# Substitutions in a nanobody against an SGNH/GDSL hydrolase

A charged protein surface is an awkward thing to bind. Its side chains are already well served by water, and a partner has to repay whatever solvation it takes away. That was the problem at this site on an SGNH/GDSL hydrolase family protein from Bacteroidota, where helices and loops present acidic and basic side chains alongside exposed backbone.

Target sequence: MRNYKRRYLGFATLLVAFTFIAASFQTPKNVLIIGDSISIGYTPFIQKALTDVNVEHNPGNGGPTTRGVQNIEKWLGDREWDVITFNFGLHDMVHRDSSNKYDVVKGKISVPLEDYRKNLQAIVDKLKETTATIIFINTTTVPENAAGRKVESPAQYNKIALEVMKKNKIEVLDLYKTSLTVHPANSKPGNVHYTEQGYELLAQPITDKIKSLLKK

Starting nanobody (VHH): QVQLVETGGGLVQPGGSLRLSCAASGFTFQYSIMGWARQVPGKGLEWVSYIRSNGETEYQDSVKGRFTISRDNAKSTVYLQMNSLKPEDTAVYYCATVRRLRGGLVLIRSWGQGTQVTVSS

Modelled complex:
């Protein structure tokens, strides 16, 4: 249920400097990380690095953009967020057969490119309603022989994501570029996931970006 | 689920005071924006005041200087002190969780059953 009211201006503040300032600075900043198994993997390292910030991940695996469309309101909840990072792609580009198993040959693409575009726009529309600073984390590399996925798919899906984000004036952090250097030495063959050290390395540019956004 | 229970309404003469309380549960209270909305007879639901997680407050123009919102995170409780009450403050008052939107809009997300405030001589 919506109610339209302007913020009241002209609220006069008499400064009792010490007590008022202490009360204003006691509440931590809030950061929401929306994403899949990759963000689940790197979130603990961001939390460790940002001890004075409340960093939360959406419950469970965020999955494909279709799950994002259905759950974005639930994930936003009743909390005021200062920064929201979000990523979708790996579950959208995966092929699943009739038994829901990963299979590029017999399987069907989970979310085709134009549906991915539409779903991202819908998610963005909801995120832009908030007062949070929004940043998209693009999709990381897919190695040779990854189950259910094609090596060229991140380039295709990231191109669509970039188009959506530019249209909506949302900054993109290029984690794909980072993943090209991190993944080879920090993963098992054919696996889109990372070792713990791999996730720590992925977390670094995200942590730095979040710090920069929170200063402003 | 989210539960919001308002108390403290009643009948009061113009110029009088009331203090509303709201017990909250089912969500992370200390990180939420809490507020009060009211439904004036013959009008829609309007926001009255909200208090952010950091303690910053906002008031609609018609209540500024007369109403004070506060919160106690340890008790998961939000309060509205209403002073210098006027007949036009007569309404059902609802405790609410709110989301601030771009452009200064306020979305009322969850709200309780409400408590009647009547200002009449």
């Amino acid at each position: 249920m919506r109610n339209y009211k302007r913020r009241y201006l002209g609220f006069a503040t008499l400064l009792v400097a010490f007590t008022f300032i202490a009360a204003s600075f006691q509440t931590p900043k809030n950061v929401l990380i929306i994403g899949d198994s990759i963000s689940i993997g790197y979130t603990p390292f961001i939390q460790k690095a940002l001890t004075d910030v409340n960093v939360e991940h959406n419950p469970g695996n965020g999955g494909p953009t279709t799950r994002g469309v259905q759950n974005i309101e639930k994930w936003l909840g009743d909390r005021e967020w200062d920064v929201i990072t979000f990523n979708f792609g790996l579950h959208d580009m995966v092929h699943r057969d009739s038994s829901n198993k990963y299979d590029v040959v017999k399987g069907k693409i989970s979310v085709p490119l134009e549906d991915y575009r539409k779903n991202l726009q819908a998610i963005v529309d909801k995120l832009k309603e908030t007062t949070a600073t929004i940043i998209f984390i693009n999709t990381t590399t897919v190695p040779e022989n990854a189950a259910g996925r094609k090596v060229e798919s991140p380039a295709q899906y990231n191109k669509i994501a970039l188009e959506v984000m530019k249209k909506n004036k949302i900054e993109v952090l290029d984690l794909y570029k980072t993943s090209l250097t991190v993944h080879p030495a920090n993963s098992k063959p054919g696996n889109v996931h990372y070792t713990e050290q791999g996730y720590e390395l992925l977390a670094q540019p995200i942590t730095d970006k979040i710090k920069s956004l929170l200063k402003k | 689920q989210v539960q919001l229970v308002e108390t403290g309404g009643g009948l009061v003469q113009p110029g009088g005071s009331l203090r509303l309380s709201c017990a909250a549960s089912g969500f992370t209270f200390q990180y939420s924006i809490m507020g009060w909305a009211r439904q004036v007879p013959g009008k829609g639901l309007e926001w009255v005041s909200y208090i952010r997680s950091n303690g910053e407050t906002e008031y609609q123009d018609s209540v500024k200087g007369r109403f004070t919102i506060s919160r106690d995170n340890a008790k998961s409780t939000v309060y509205l002190q209403m002073n210098s009450l006027k007949p036009e403050d007569t309404a059902v008052y609802y405790c609410a969780t709110v989301r601030r939107l771009r452009g200064g809009l306020v979305l009322i997300r969850s709200w309780g059953q409400g408590t009647q405030v009547t200002v009449s001589s």

All structures and effects on binding described here came from computational prediction, not from laboratory measurement. Numbering runs sequentially along each chain and follows no antibody scheme.

In the starting model, CDR3 reached target residues E73, L76 to D78, E80 and K128 to A132, with further contacts from CDR1 and CDR2. A script chose the substitutions, and each variant was built on the best design so far, the baseline.

## 1. Y59V

Binder Y59, in CDR2, had no consistent contact with the target. In a word, the prediction for Y59V was neutral. Valine found no partner either, which may be why losing the ring mattered little, although the pose shifted. The baseline kept tyrosine.

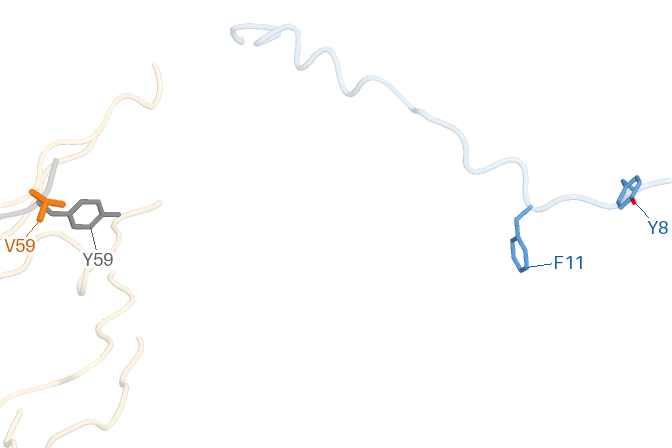
Y59V with target Y8 and F11, showing the old side chain in gray, the new one in orange and target residues in blue. The close-ups each come from a single predicted structure, whose polar contacts are dashed; a bond that most other predictions lack is treated as absent in the text.

## 2. Y31E/I33L/S53T

In CDR1, Y31 lay against target N54 and R79, and I33 against target E80, while S53 in CDR2 made a backbone hydrogen bond to target T27. The computed verdict on Y31E/I33L/S53T was unfavorable, and it was dropped. The model could not place this variant reliably. A new carboxylate near an acidic loop may have hurt, but no single substitution could be blamed.

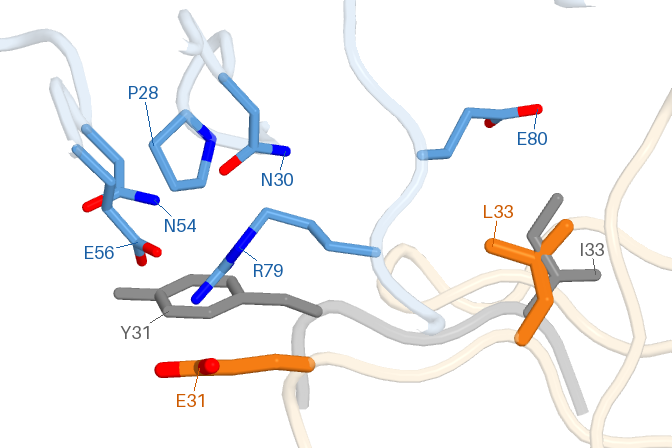
Y31E and I33L with target residues including N54, R79 and E80.

## 3. S32D

S32 in CDR1 only grazed target D78. The predicted effect of S32D on binding was negative, so serine stayed. There was no dependable pose to inspect, but repulsion between the two aspartates seemed a reasonable explanation.

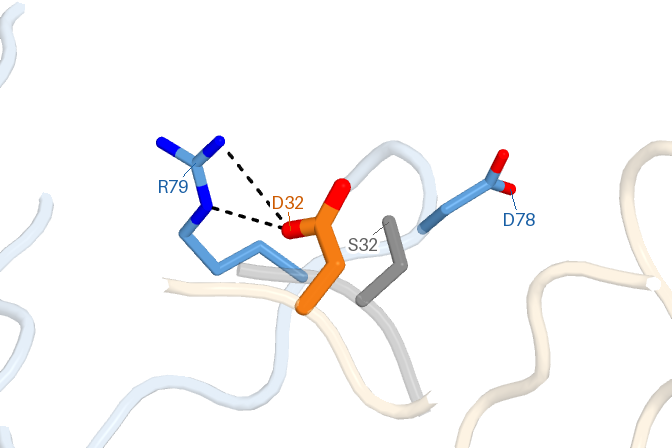
S32D with target D78 and R79.

## 4. L107R

L107 in CDR3 had no regular partner on the target. The L107R variant was predicted to engage the target more strongly than the baseline did, and replaced it. The pose moved, the arginine formed salt bridges with target E73 and E129, and binder R102 settled against target K128. Pairing with two helical glutamates apparently outweighed the nearby positive charge of target K126.

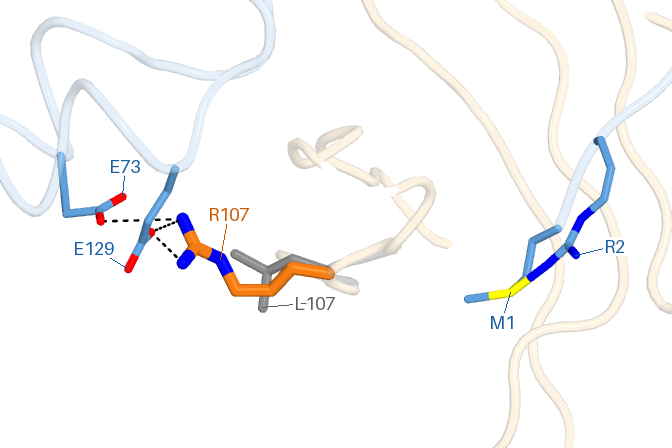
L107R with target M1, R2, E73 and E129.

## 5. R100Q

R100 in CDR3 formed a salt bridge with target E80 and rested on target T131. Judged against the baseline, the modelled hold of R100Q was far looser, and arginine was retained. No convincing complex emerged. Glutamine can still donate hydrogen bonds, so the missing charge or shorter reach was probably responsible.

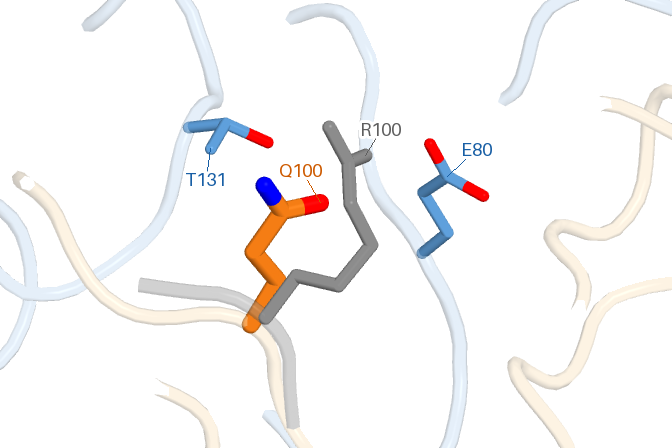
R100Q with target E80 and T131.

## 6. Y31N

Binder Y31 now leaned on target R79 alone. With Y31N, the nanobody likely ranked above the baseline in predicted binding, and the substitution was carried forward. Asparagine kept that packing and added a hydrogen bond to R79, a plausible source of the gain. Elsewhere, binder N54 met target T27, binder R99 left target L76, and binder R107 was no longer close to target K126.

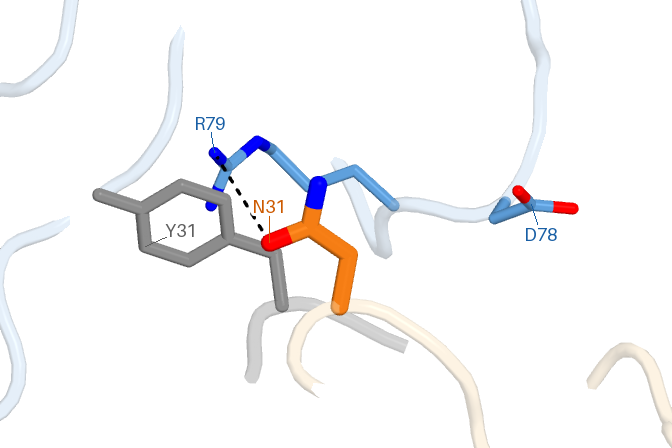
Y31N with target D78 and R79.

## 7. S32Y

This substitution put a large ring where binder S32 brushed target D78. Put briefly, the prediction for S32Y was far worse, and it was discarded. Tyrosine packed against target D78 and R79, and some packing appeared elsewhere, but the pose shifted. Binder N31 lost its hydrogen bond to R79, and binder N54 parted from target T27. The ring seemed to fit only by displacing its neighbors.

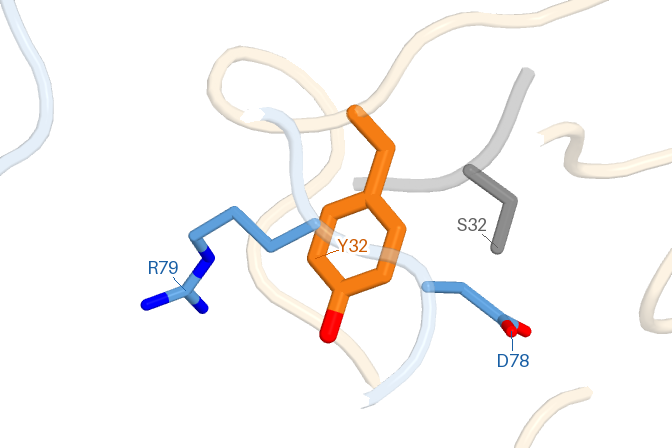
S32Y with target D78 and R79.

## 8. N31Y/R107Y/R109K

Binder N31 hydrogen-bonded to target R79, and binder R107 bridged target E73 and E129. R109, also in CDR3, paired with target D78 and bonded to the backbone of target G77. For N31Y/R107Y/R109K, the computed call on binding was strongly unfavorable, leaving the baseline unchanged. The pose was uncertain. Undoing two earlier gains could have explained the loss, though the three effects were inseparable here.

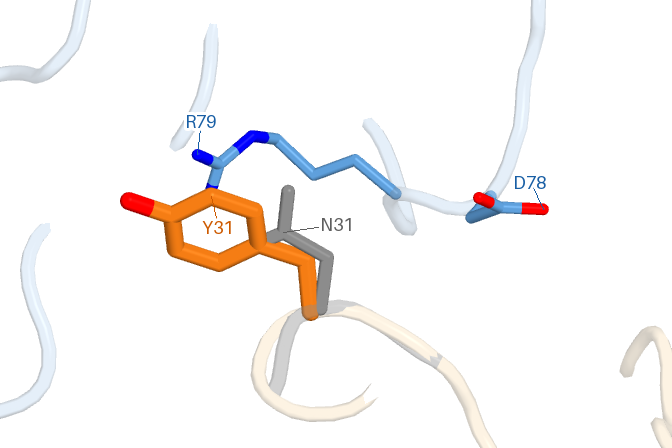
N31Y with target D78 and R79, the variant superimposed on the earlier design's pose.

## 9. R109K

Here binder R109, the partner of target G77 and D78, was changed alone. The effect of R109K on modelled binding was positive, and lysine joined the baseline. It preserved both the hydrogen bond and the salt bridge, while binder R100 picked up packing on target T131. Such similar contacts did not clearly explain the gain, but the result pointed to the other two substitutions as the previous variant's trouble.

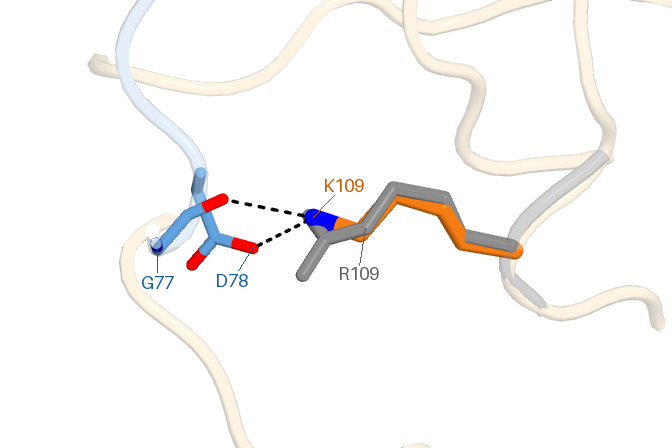
R109K with target G77 and D78.

## 10. E56D

E56 in CDR2 made no lasting target contact. The E56D variant was expected to engage the target about as strongly as the baseline did, and was not adopted. The shorter acid was likewise unpaired. The salt bridge from binder R107 to target E73, which came and went between models, reappeared without evident benefit.

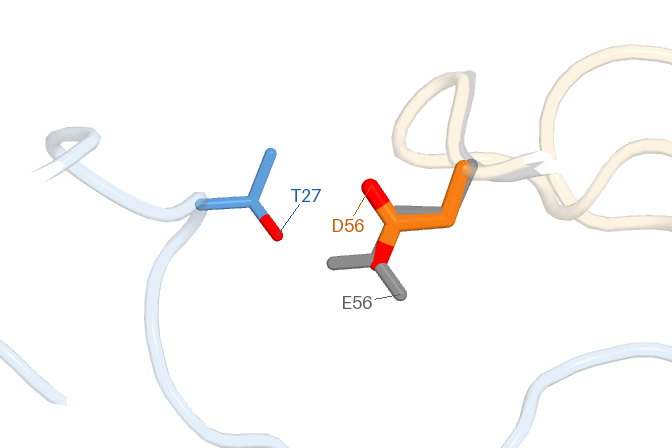
E56D with target T27.

## 11. I33P

Binder I33 sat against target E80. Relative to the baseline, the predicted grip of I33P was much looser, so isoleucine remained. Proline still touched E80, and binder R107 again paired with target E73, so the contacts did not account for the loss. Proline restricts the backbone and lacks an amide hydrogen, which may have strained CDR1.

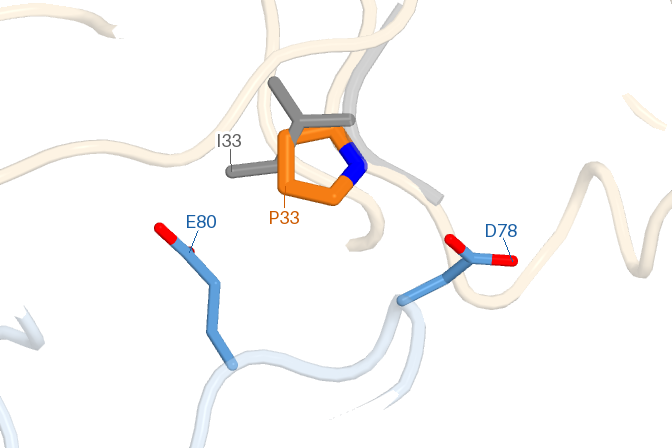
I33P with target D78 and E80.

## 12. R102W

R102 in CDR3 hydrogen-bonded to the backbone of target K128, T130 and A132, lay against T130, and shared a main-chain hydrogen bond with target E129. With R102W, predicted binding likely fell below the baseline, which was kept. Tryptophan retained the bonds to K128 and T130 and packed against target T130 and T131, but those to A132 and E129 disappeared. An indole presumably could not replace arginine's spread of hydrogen-bond donors.

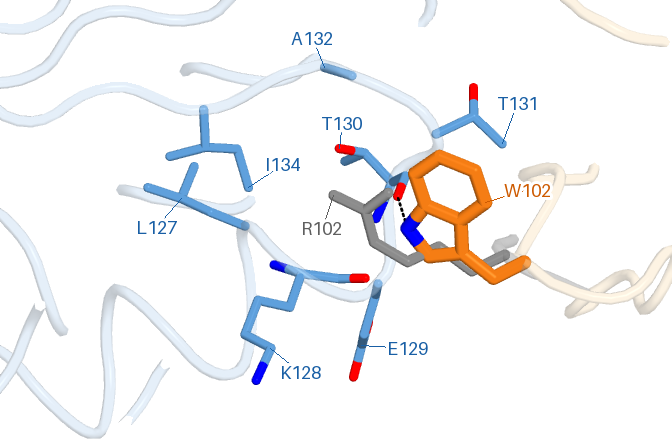
R102W with target L127 to A132 and I134.

## 13. N31S/R52N/L101D

Binder N31 bonded to target R79, R52 in CDR2 formed a salt bridge with target E80, and L101 in CDR3 rested on target E129. In short, N31S/R52N/L101D was predicted to be far worse, and none of it was kept. The model settled on no clear pose. Removing a cation and adding an anion opposite glutamates probably hurt, though each substitution's share was unknown.

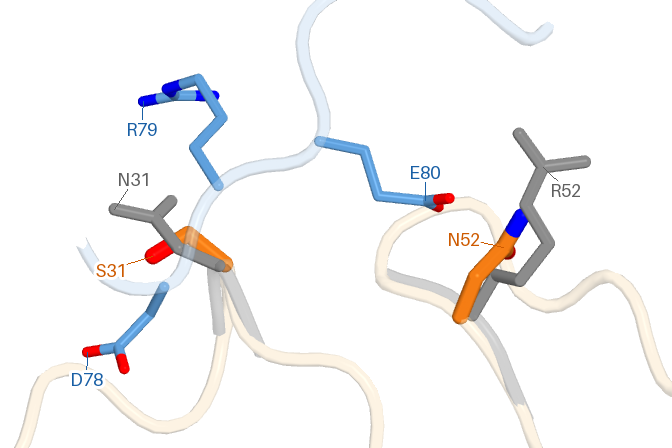
N31S and R52N with target D78, R79 and E80, the variant overlaid on the earlier design's pose.

## 14. L101W

This time binder L101, lying against target E129, was changed by itself. The computed assessment of L101W was strongly unfavorable, and leucine stayed. With no trustworthy pose, I could only suspect that the indole was too bulky to sit between binder R100 and R102.

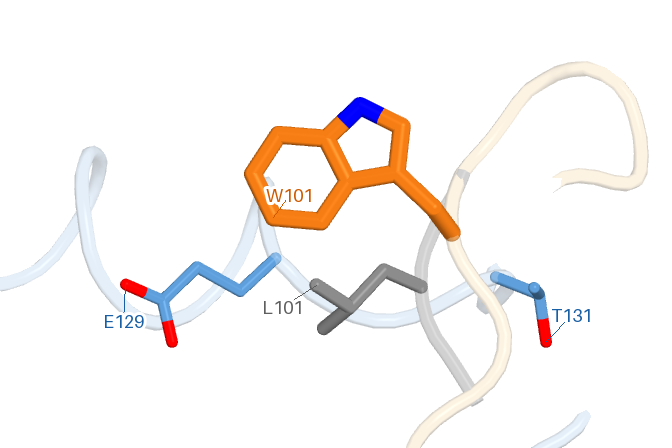
L101W with target E129 and T131.

## 15. R100G

Glycine removed the side chain through which binder R100 held target E80 and T131. The predicted effect of R100G on binding was severely negative, so the baseline stood. As with glutamine, the complex could not be placed with confidence. Both results suggested a need for the salt bridge, and glycine may also have loosened CDR3.

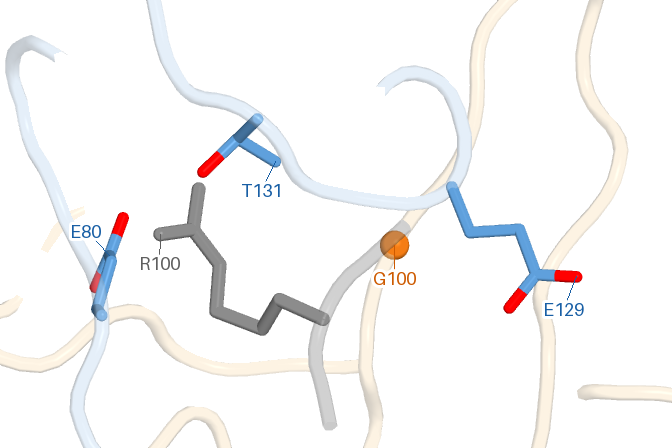
R100G with target E80, E129 and T131.

## 16. S32K

This substitution brought a positive charge to binder position 32, where serine skimmed target D78. The S32K variant was predicted to engage the target far less strongly than the baseline did, and was set aside. It gave no reliable pose. Since acidic, aromatic and basic replacements had all lost ground, limited room seemed a better common explanation than charge.

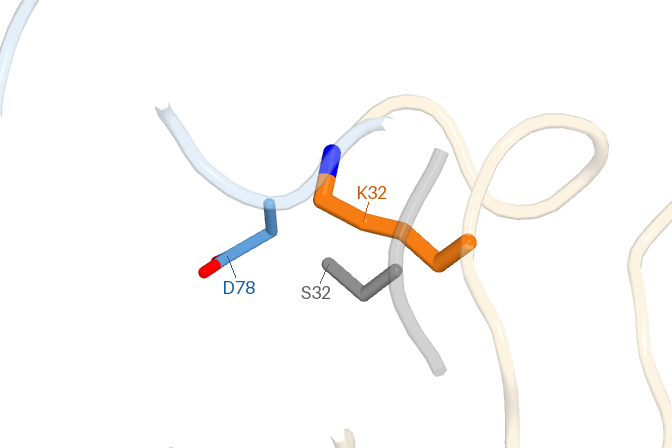
S32K with target D78.

## 17. S32A/E56A/L105G

Binder S32 lightly touched target D78, while E56 in CDR2 and L105 in CDR3 had no stable target contacts. Against the baseline, the modelled hold of S32A/E56A/L105G was firmer, and all three were kept. Alanine packed against D78, the other two positions stayed unengaged, and binder R99 gained a salt bridge with target E129. A snug methyl group, less negative charge or a freer loop could each have helped, but none was tested alone.

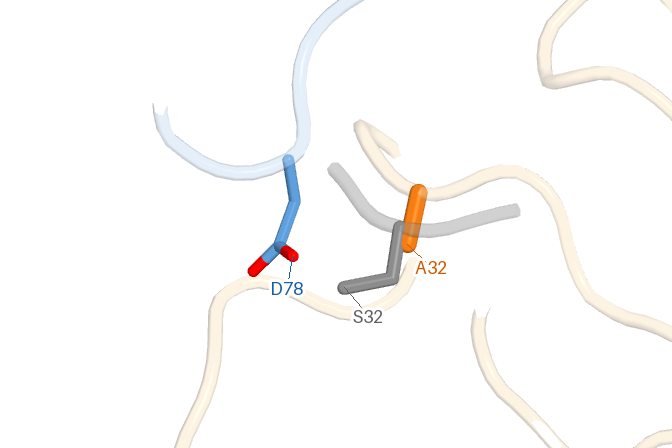
S32A with target D78.

## What the predictions favor at this site

The best design carried Y31N/S32A/E56A/L105G/L107R/R109K. Its predicted binding was far better than that of the starting nanobody, and its interface was modelled with confidence.

Final sequence: QVQLVETGGGLVQPGGSLRLSCAASGFTFQNAIMGWARQVPGKGLEWVSYIRSNGATEYQDSVKGRFTISRDNAKSTVYLQMNSLKPEDTAVYYCATVRRLRGGGVRIKSWGQGTQVTVSS

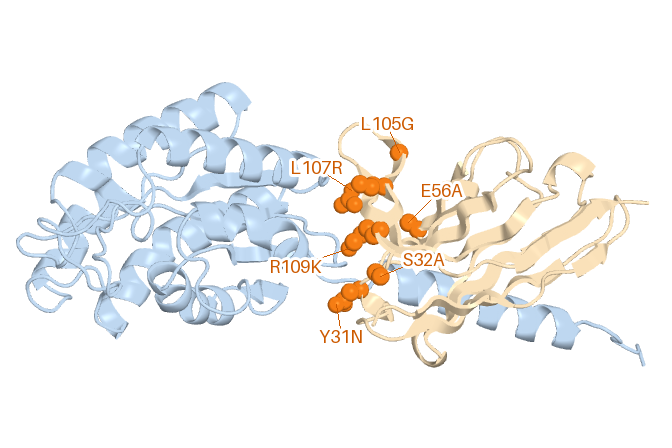
The final complex, with the target in pale blue, the binder in pale orange and side chains that differ from the start as orange spheres.

The predictions favored a positively charged CDR3 matched to the target's carboxylates. Binder R99 and R107 met target E73 and E129, binder K109 met target D78, and binder R100, joined by R52 from CDR2, met target E80. Arginine at binder position 102 served a different purpose, donating hydrogen bonds to the target's backbone.

Around those charges, the binder did best with modest side chains: asparagine at 31 to bond with target R79, alanine or serine at 32, and aliphatic packing from I33 and L101. The single substitutions tried at 56 and 59 made little difference. The models argued against removing arginine from 100, placing tryptophan at 101 or 102, putting proline at 33, or adding acids opposite the target's own. They also disfavored a large side chain at 32, even one of complementary charge.